# A nanobody against a bacterial DUF4177 domain-containing protein

The starting design is a 122-residue nanobody that lies across the strands of its target, a bacterial DUF4177 domain-containing protein.

Target: MRYKVVELSIVTDDNIEEVLNTWTPRGWTFESLHFAMGTGSKRPSMAFLFFVRSRDDTSEAGELLGEEGEL

Starting design: QVQLQESGGGLVQAGGSLRLSCAASGRSVSNLIMGWFRQAPGKEREFVAAVRMSSGRTYNADSVKGRFTISRDNAKNTVSLQMNSLKPEDTAVYYCAAFDTDDEEDDNDVYWGQGTQVTVSS

In silico complex, binder last:
Amino acid sequence: MRYKVVELSIVTDDNIEEVLNTWTPRGWTFESLHFAMGTGSKRPSMAFLFFVRSRDDTSEAGELLGEEGEL
Amino acid sequence: QVQLQESGGGLVQAGGSLRLSCAASGRSVSNLIMGWFRQAPGKEREFVAAVRMSSGRTYNADSVKGRFTISRDNAKNTVSLQMNSLKPEDTAVYYCAAFDTDDEEDDNDVYWGQGTQVTVSS
């Protein structure tokens, strides 16, 4: 299982949607969203978006070189 | 490849304090974010706190702001989580994590520790 973590510095519905639309077509599955407060802030100032990809999906980026899957 | 070694979990009474530590080895973590997630039985893993190792910028979940303080020691590749004013709802397995958010590389992954149990009794 592989992860990709995206840091979102301005948390809006549109920005979250943009990140989801960037990575899901590339074979990444959204796992979780975590809101965070920066030091000294009273409001959420950022978020971490976690995406996962199986080992089979990992080889998608290497499809030009052949898929040597270990299913 | 990053190996994470956690310490400091245990049983504590509500209102008490604990300090968790996590040491990284294997490769430099100076460009990574290191921090803590927690998972209680039957719940999803939730973010607790993190620090960007290069700058010292810290991040906290709203639920722990003002009670938990994360700190780093770059010379030892270590992060620590000081947990004060503990509540029964803080009971969980706490996982150290190290990750990068610069997403141009295939090796942007999350490294997880084994987890350490924190139990807060009322």
């Amino acid at each position: 299982m592989r992860y990709k973590v995206v840091e979102l510095s301005i948390v809006t519905d549109d920005n979250i949607e943009e990140v989801l639309n960037t990575w899901t077509p590339r074979g990444w599955t959204f796992e979780s969203l975590h809101f965070a407060m920066g030091t000294g802030s009273k409001r959420p100032s950022m978020a971490f978006l976690f995406f996962v990809r199986s080992r089979d999906d990992t080889s998608e980026a290497g499809e030009l070189l052949g898929e040597e899957g270990e299913l | 490849q990053v190996q994470l070694q956690e310490s400091g979990g245990g049983l504590v009474q509500a209102g008490g304090s604990l300090r968790l530590s996590c040491a990284a080895s294997g490769r430099s973590v100076s460009n990574l974010i290191m921090g803590w997630f927690r998972q209680a039985p039957g719940k999803e893993r939730e973010f607790v706190a993190a620090v960007r190792m290069s700058s010292g910028r810290t991040y906290n979940a709203d639920s722990v702001k003002g009670r938990f303080t994360i700190s780093r020691d770059n010379a030892k590749n270590t992060v620590s989580l000081q947990m004060n004013s503990l509540k029964p709802e803080d009971t969980a397995v706490y996982y150290c994590a190290a990750f990068d958010t610069d997403d141009e590389e295939d090796d942007n992954d999350v490294y997880w520790g084994q987890g350490t149990q924190v139990t807060v009794s009322s």

Residues are numbered sequentially along each chain, not by an antibody scheme. The binder's CDR3 runs beside the target strand from Arg2 to Glu7, while CDR2 reaches target Glu7 and the loop around Thr39. Framework residues Phe37 and Phe47 cover target His34, Ala36, Phe48 and Phe50.

All structures and outcomes here are computed, not measured in an assay. Each round starts from the best design so far and is judged against it.

## The central sheet and its margins

Problem 1. Binder Ile33 packs against target Phe48. Categorise Ile33Arg: is it predicted to enhance affinity, reduce it or be neutral?

Solution. Neutral, so it is not kept. Arginine forms a salt bridge with target Glu7 but leaves Phe48, and binder Tyr59 loses its contacts with both. Gains and losses probably cancel.

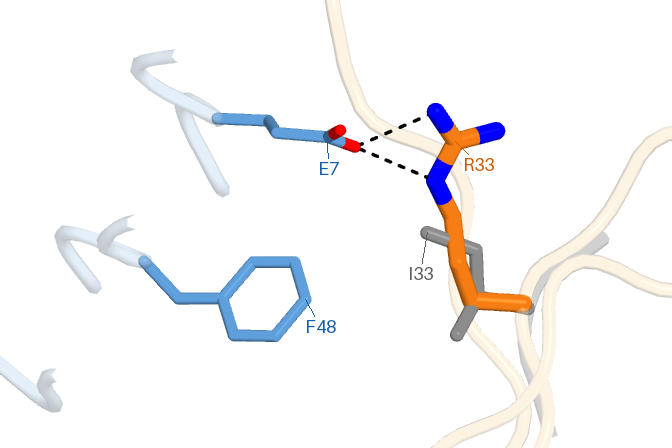
Ile33Arg with Glu7 and Phe48, showing the old side chain in gray, the new one in orange and target residues in blue. Each close-up shows one of several predicted models, with close polar atoms joined by dashes; only those that persist from model to model count as bonds in the text.

Problem 2. Binder Asp103 makes a backbone hydrogen bond to target Lys4 and rests on Trp23. Does Asp103Tyr make a better binder in the prediction?

Solution. No, it is about the same, and Asp103 stays. Tyrosine finds no lasting contact, suggesting that the old ones contribute little.

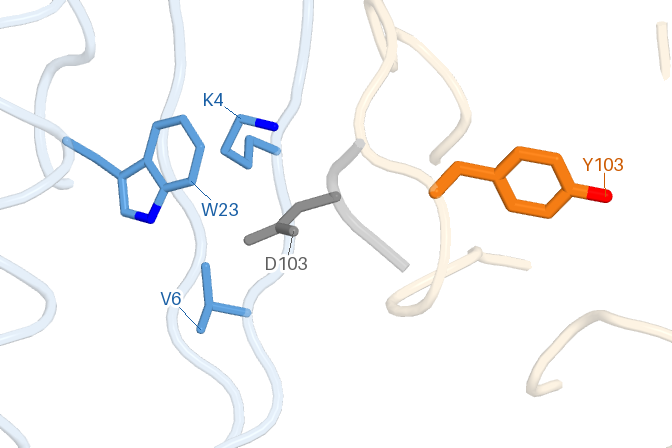
Asp103Tyr with target Lys4, Val6 and Trp23.

Problem 3. Binder Thr58 hydrogen-bonds to target Thr39. Thr101 packs against target Val5, Glu7 and Phe48 and hydrogen-bonds to Glu7, while Asn108 only grazes target Tyr3 and Lys4. Do Thr58Phe, Thr101Tyr and Asn108Met together hurt predicted binding?

Solution. Yes, and they are dropped. The variant cannot be placed reliably. Tyrosine may be too bulky for the space around Thr101, but no substitution is tested alone.

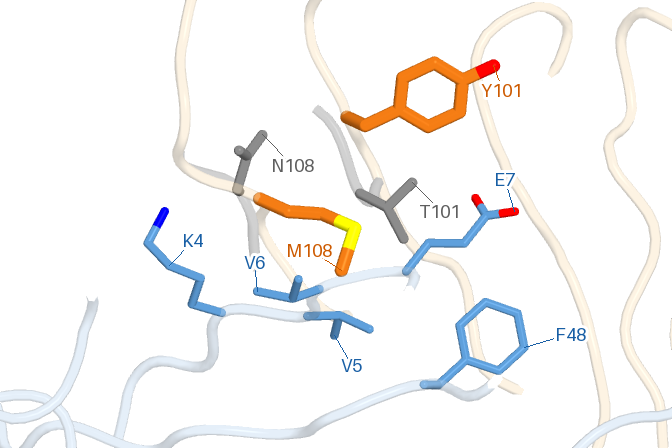
Thr101Tyr and Asn108Met laid onto the earlier pose, with target Lys4, Val5, Glu7 and Phe48.

## CDR3 along the target's first strand

Problem 4. Binder Asp106 makes a backbone hydrogen bond to target Arg2. Is the target predicted to be held more firmly with Asp106Leu?

Solution. No, about as firmly, so nothing changes. Leucine makes no persistent contact, and the lost bond seems dispensable.

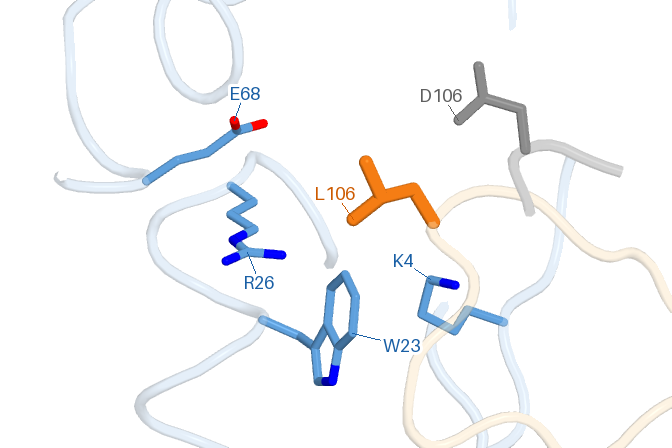
Asp106Leu, with the old binder laid onto the new pose, near target Lys4, Trp23 and Arg26.

Problem 5. Binder Thr58 bonds to target Thr39 through both backbone and side chain, and Asp106 bonds to target Arg2. Do Thr58Pro and Asp106Glu make the modelled binder stick better?

Solution. Yes, predicted binding improves greatly, and both are carried forward. Pro58 gives up the Thr39 bonds, while Glu106 forms a salt bridge with Arg2. Binder Asp107 now packs against target Trp28, and Asn108 pairs backbone to backbone with target Tyr3 and leans on Lys4. A better-seated CDR3 may explain the gain, though neither substitution can claim it alone.

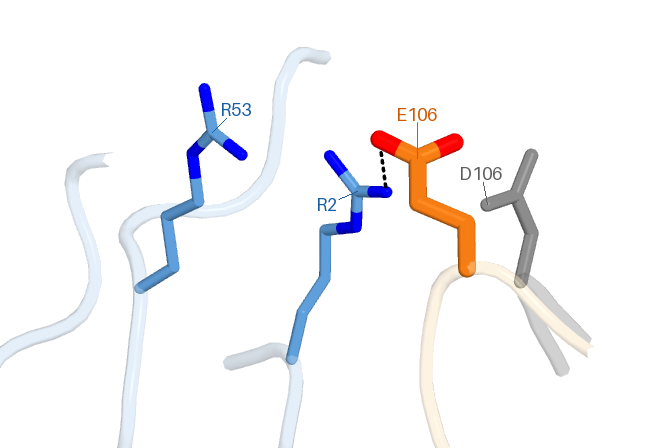
Asp106Glu with target Arg2 and Arg53.

Problem 6. Binder Asp107 has a salt bridge with target Arg2 and packs against Trp28. Categorise the predicted effect of Asp107Glu on affinity.

Solution. Affinity-enhancing, and it joins the best design so far. Glutamate keeps both contacts and also packs along Arg2, while binder Asn108 gains a hydrogen bond to target Lys4. The extra methylene probably lets the acid reach its partner with the loop in a better position.

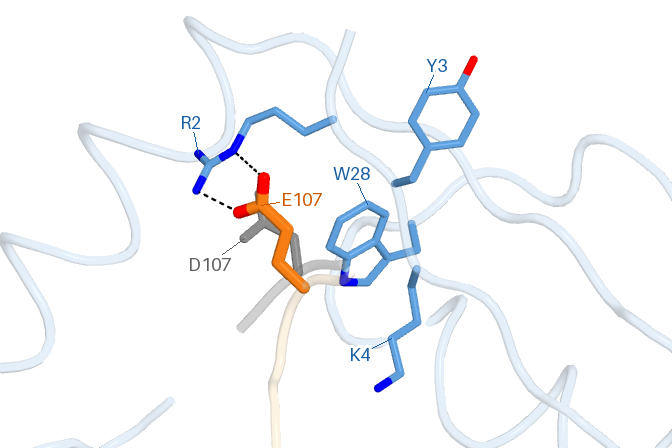
Asp107Glu with target Arg2, Tyr3, Lys4 and Trp28.

Problem 7. Binder Asn108 now hydrogen-bonds to target Tyr3, Lys4 and Val5, and Val110 packs against target Tyr3 and Phe50. Do Asn108Asp and Val110Tyr make a better binder in the model?

Solution. No, a far worse one with no dependable pose, and both are discarded. Aspartate lacks the amide group that can donate a hydrogen bond to a backbone carbonyl, and tyrosine may crowd the target's rings. Either could be responsible.

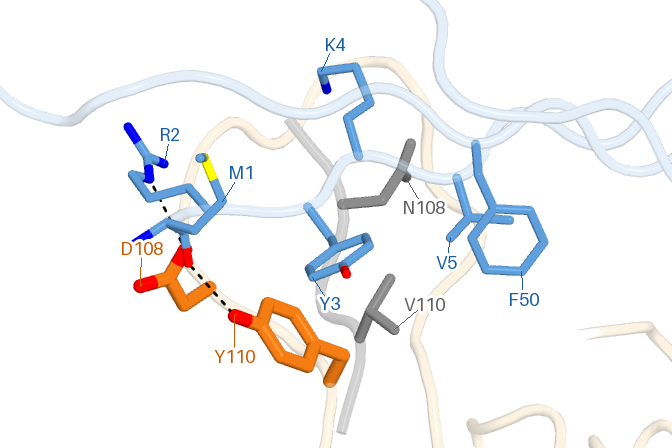
Val110Tyr and Asn108Asp with target Tyr3, Lys4, Val5 and Phe50.

## CDR2 and the middle of the sheet

Problem 8. Binder Arg52 forms a salt bridge with target Glu7. Does Arg52Lys hurt predicted binding?

Solution. No, it helps, and it is kept. Lysine preserves the bridge and adds packing against target Met46. Binder Phe47 gains contact with target Phe35, while Lys65 leaves target Met37. The slimmer cation may fit better between Glu7 and Met46.

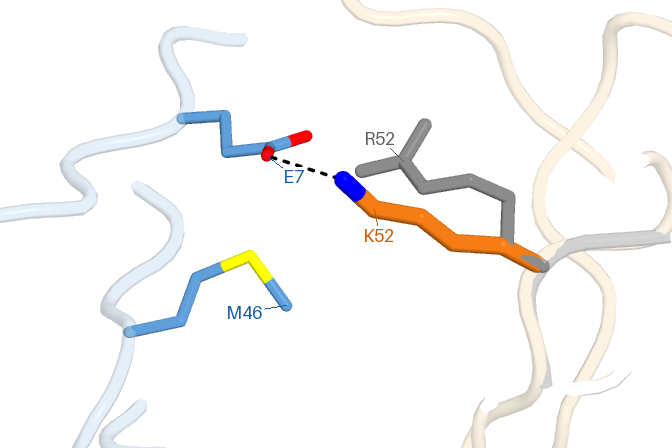
Arg52Lys with target Glu7 and Met46.

Problem 9. Binder Tyr59 lies on target Ala36, Met37, Gly38 and Met46, and Phe99 on target Val5, Phe48 and Phe50. Is the target expected to be held more firmly with Tyr59Arg and Phe99Leu?

Solution. No, far less firmly, and the pair is set aside. The model finds no convincing placement. Removing both rings from a largely nonpolar surface plausibly costs packing, but their shares are unknown.

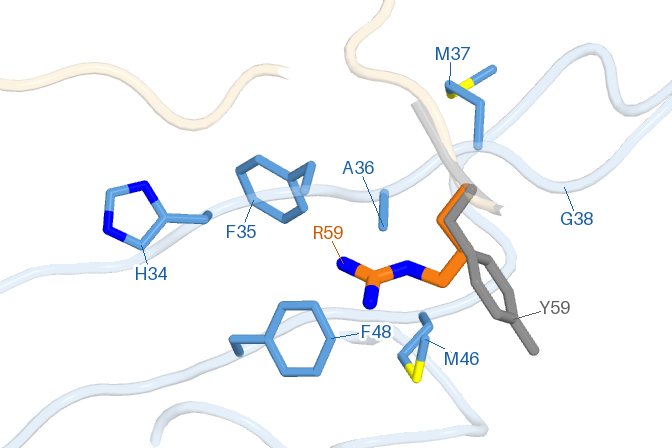
Tyr59Arg laid onto the earlier pose, with target Ala36, Met37, Gly38 and Met46.

## The strand edge and the surrounding loops

Problem 10. Binder Glu107 pairs with target Arg2 and rests on Trp28, while Asn108 bonds to target Tyr3, Lys4 and Val5. Do Glu107Arg and Asn108Lys make the modelled binder stick better?

Solution. No, predicted binding is much worse, and neither is kept. The pose is uncertain. New positive charges facing target Arg2 and Lys4 probably cause repulsion.

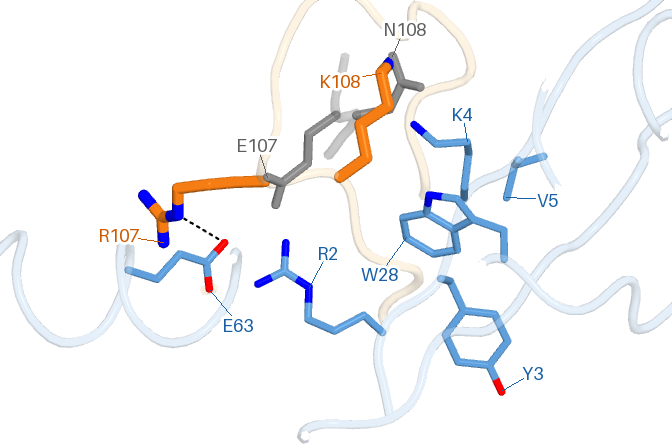
Asn108Lys and Glu107Arg with target Arg2, Tyr3, Lys4 and Trp28.

Problem 11. Binder Tyr59 covers target Ala36 to Gly38 and Met46, and Thr101 bonds to target Glu7 beside Val5 and Phe48. Categorise the predicted effect of Tyr59Phe with Thr101Lys.

Solution. Strongly affinity-reducing, so both are dropped. No trustworthy pose emerges. Lysine might pair with Glu7, yet like tyrosine in round 3 it may be too large here. The missing hydroxyl at 59 could also matter.

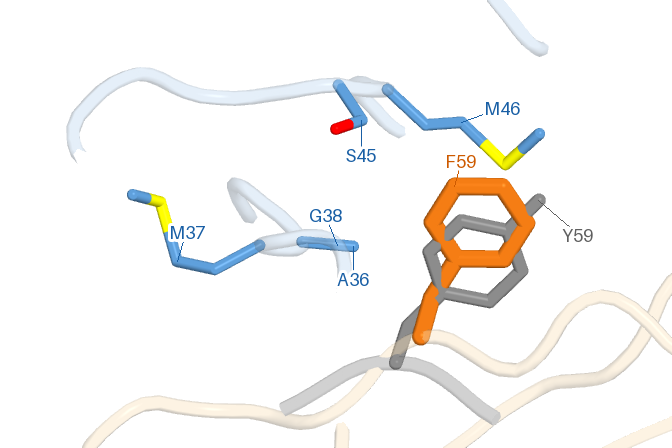
Tyr59Phe with target Ala36, Met37, Gly38, Ser45 and Met46.

Problem 12. Binder Asp102 makes a backbone hydrogen bond to target Lys4. Does Asp102Thr make a better binder in the prediction?

Solution. No, a worse one, so Asp102 stays. The backbone bond survives. Binder Arg45 gains a salt bridge with target Glu31 and Glu106 meets target Trp23, while Phe47 leaves target Phe35. These shifts do not clearly explain the decline.

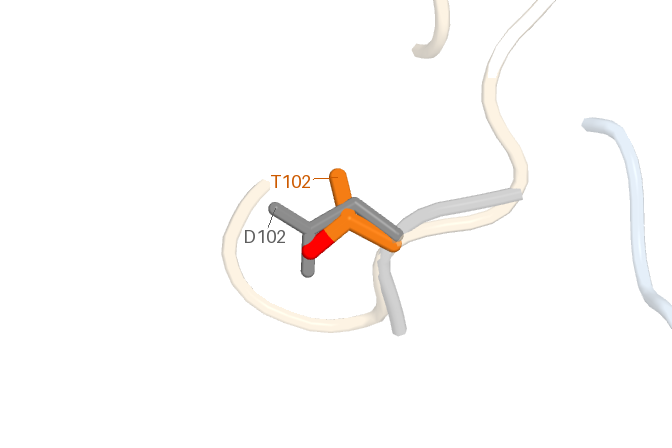
Asp102Thr, with no target residue close enough to draw.

Problem 13. Binder Met53 and Ser54 have no consistent target contact, and Glu105 makes a backbone hydrogen bond to target Lys4. Do Met53Trp, Ser54Leu and Glu105Lys hurt predicted binding?

Solution. No, they help, and all three are carried forward. Trp53 and Leu54 still make no lasting contact, and Lys105 keeps the backbone bond. Binder Asn108 gains packing on target Val5, while Phe47 loses its packing on target Phe35 and Glu107 on target Arg2. The contacts offer no clear explanation, and the credit cannot be divided.

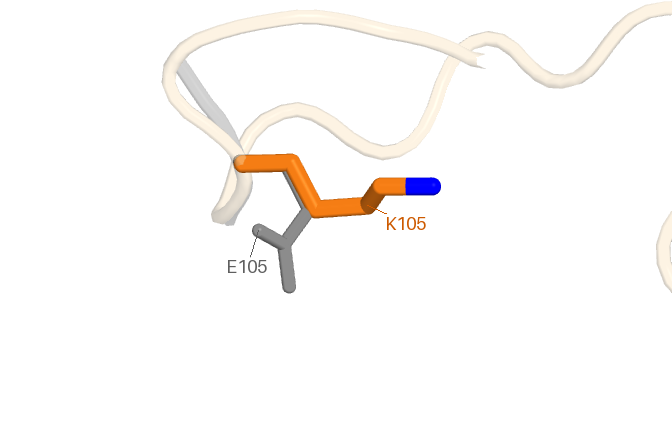
Glu105Lys, with no target residue close enough to draw.

Problem 14. Binder Asp102 bonds to target Lys4 through backbone, and Asn108 bonds along target Tyr3 to Val5. Is the target predicted to be held more firmly with Asp102Pro and Asn108Phe?

Solution. No, far less firmly, and both are discarded. The binding mode is unresolved. Proline may distort the loop, and phenylalanine cannot supply asparagine's side-chain hydrogen bonds.

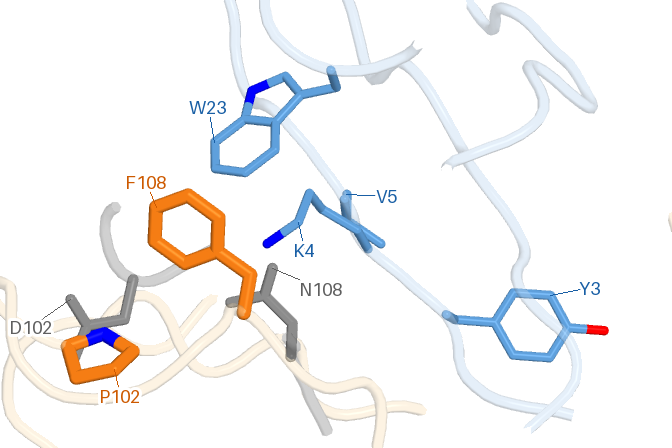
Asn108Phe and Asp102Pro with target Tyr3, Lys4, Val5 and Trp23.

Problem 15. Binder Glu107 has its salt bridge with target Arg2 and packs against Trp28. Does Glu107Pro make the modelled binder stick better?

Solution. No, predicted binding is much worse, so Glu107 stays. Proline sits instead against target Lys4, Val6 and Trp23. New contacts appear elsewhere, but binder Phe47 loses its backbone bond to target His34, and Thr101 leaves target Val5. Losing the acid and stiffening the backbone probably shift the loop out of register.

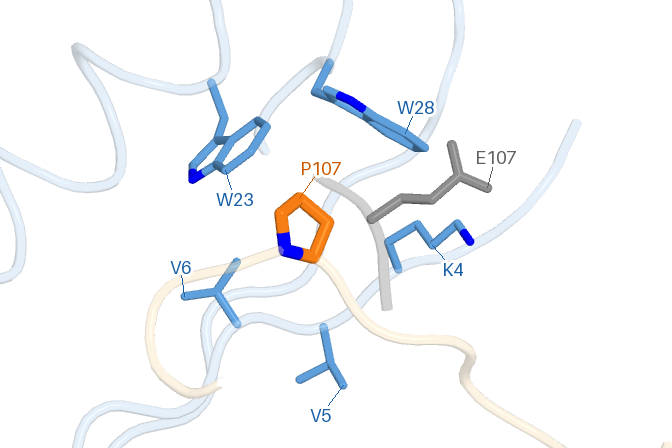
Glu107Pro, with the old binder laid onto the new pose, near target Lys4, Val6, Trp23 and Trp28.

Problem 16. Binder Glu107 holds target Arg2 and Trp28, Asn108 holds target Tyr3 to Val5, and Val110 touches target Tyr3 and Phe50. Categorise the predicted effect of Glu107Lys, Asn108His and Val110Arg together.

Solution. Strongly affinity-reducing, and none is kept. The complex has no reliable arrangement. Likely contributors are a reversed charge beside Arg2, a lost amide and a charged group on a nonpolar patch.

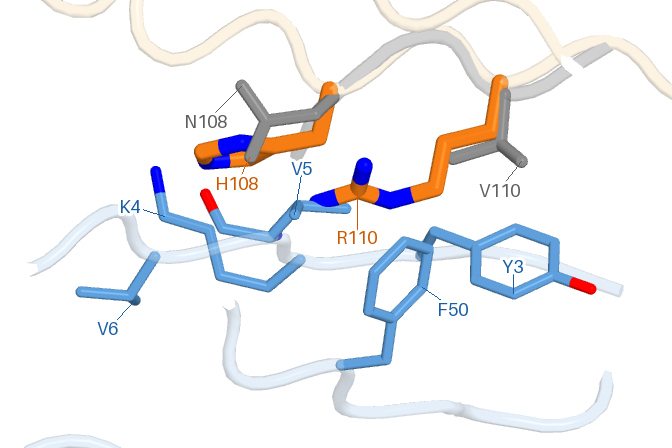
Val110Arg and Asn108His laid onto the earlier pose, with target Tyr3, Lys4, Val5 and Phe50.

Problem 17. Binder Tyr59 covers target Ala36 to Gly38, Ser45 and Met46. Asp100 just brushes target Val5, and Val110 packs against target Tyr3 and Phe50. Do Tyr59Phe, Asp100Glu and Val110Arg make a better binder in the model?

Solution. No, a far worse one, and they are dropped. The placement is again uncertain. Arginine is the most drastic change, but the two conservative substitutions cannot be cleared.

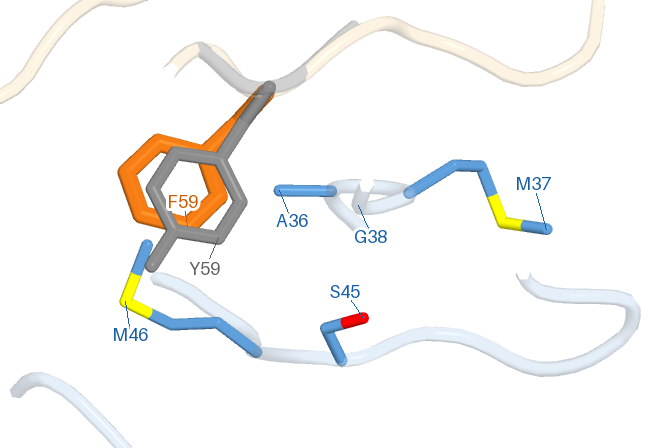
Tyr59Phe laid onto the earlier pose, with target Ala36, Met37, Gly38, Ser45 and Met46.

## What this target wants from a binder

The best design overall comes from round 13 and carries Arg52Lys, Met53Trp, Ser54Leu, Thr58Pro, Glu105Lys, Asp106Glu and Asp107Glu. It is predicted to bind far better than the start, with a confidently modelled interface.

Final design: QVQLQESGGGLVQAGGSLRLSCAASGRSVSNLIMGWFRQAPGKEREFVAAVKWLSGRPYNADSVKGRFTISRDNAKNTVSLQMNSLKPEDTAVYYCAAFDTDDEKEENDVYWGQGTQVTVSS

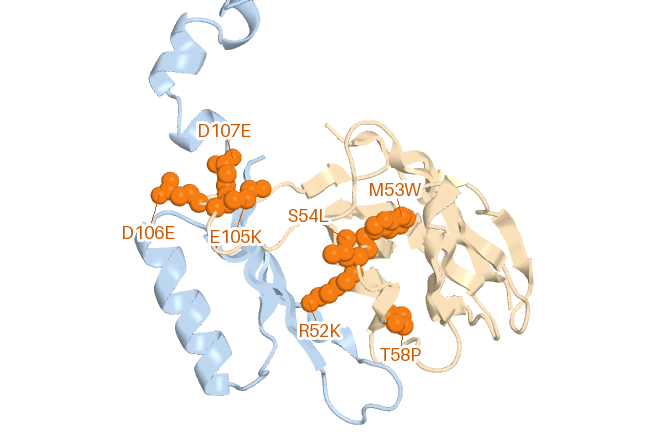
The final complex, with the target in pale blue, the binder in pale orange and side chains that differ from the start as orange spheres.

The predictions favor a CDR3 that follows the target's first strand. Glutamate at binder 107 pairs with target Arg2 and rests on Trp28, and asparagine at 108 bonds along target Tyr3 to Val5. Aspartate is preferred to threonine at 102. Target Glu7 is met by lysine at binder 52, which outperforms arginine, and by a small polar threonine at 101.

The favored designs also cover the target's nonpolar sheet with binder Ile33, Phe37, Phe47, Tyr59, Phe99 and Val110. Support here is less direct: Ile33 can become arginine at no predicted cost, Phe37 and Phe47 are untested, and the others change only in combinations. Binder positions 103 and 106 appear tolerant in the starting design.

The predictions argue against proline at 107. With less certainty, because these substitutions come in groups, they also disfavor positive charge at 107, replacing Asn108, large side chains at 101 or 110, and removing the rings at 59 and 99.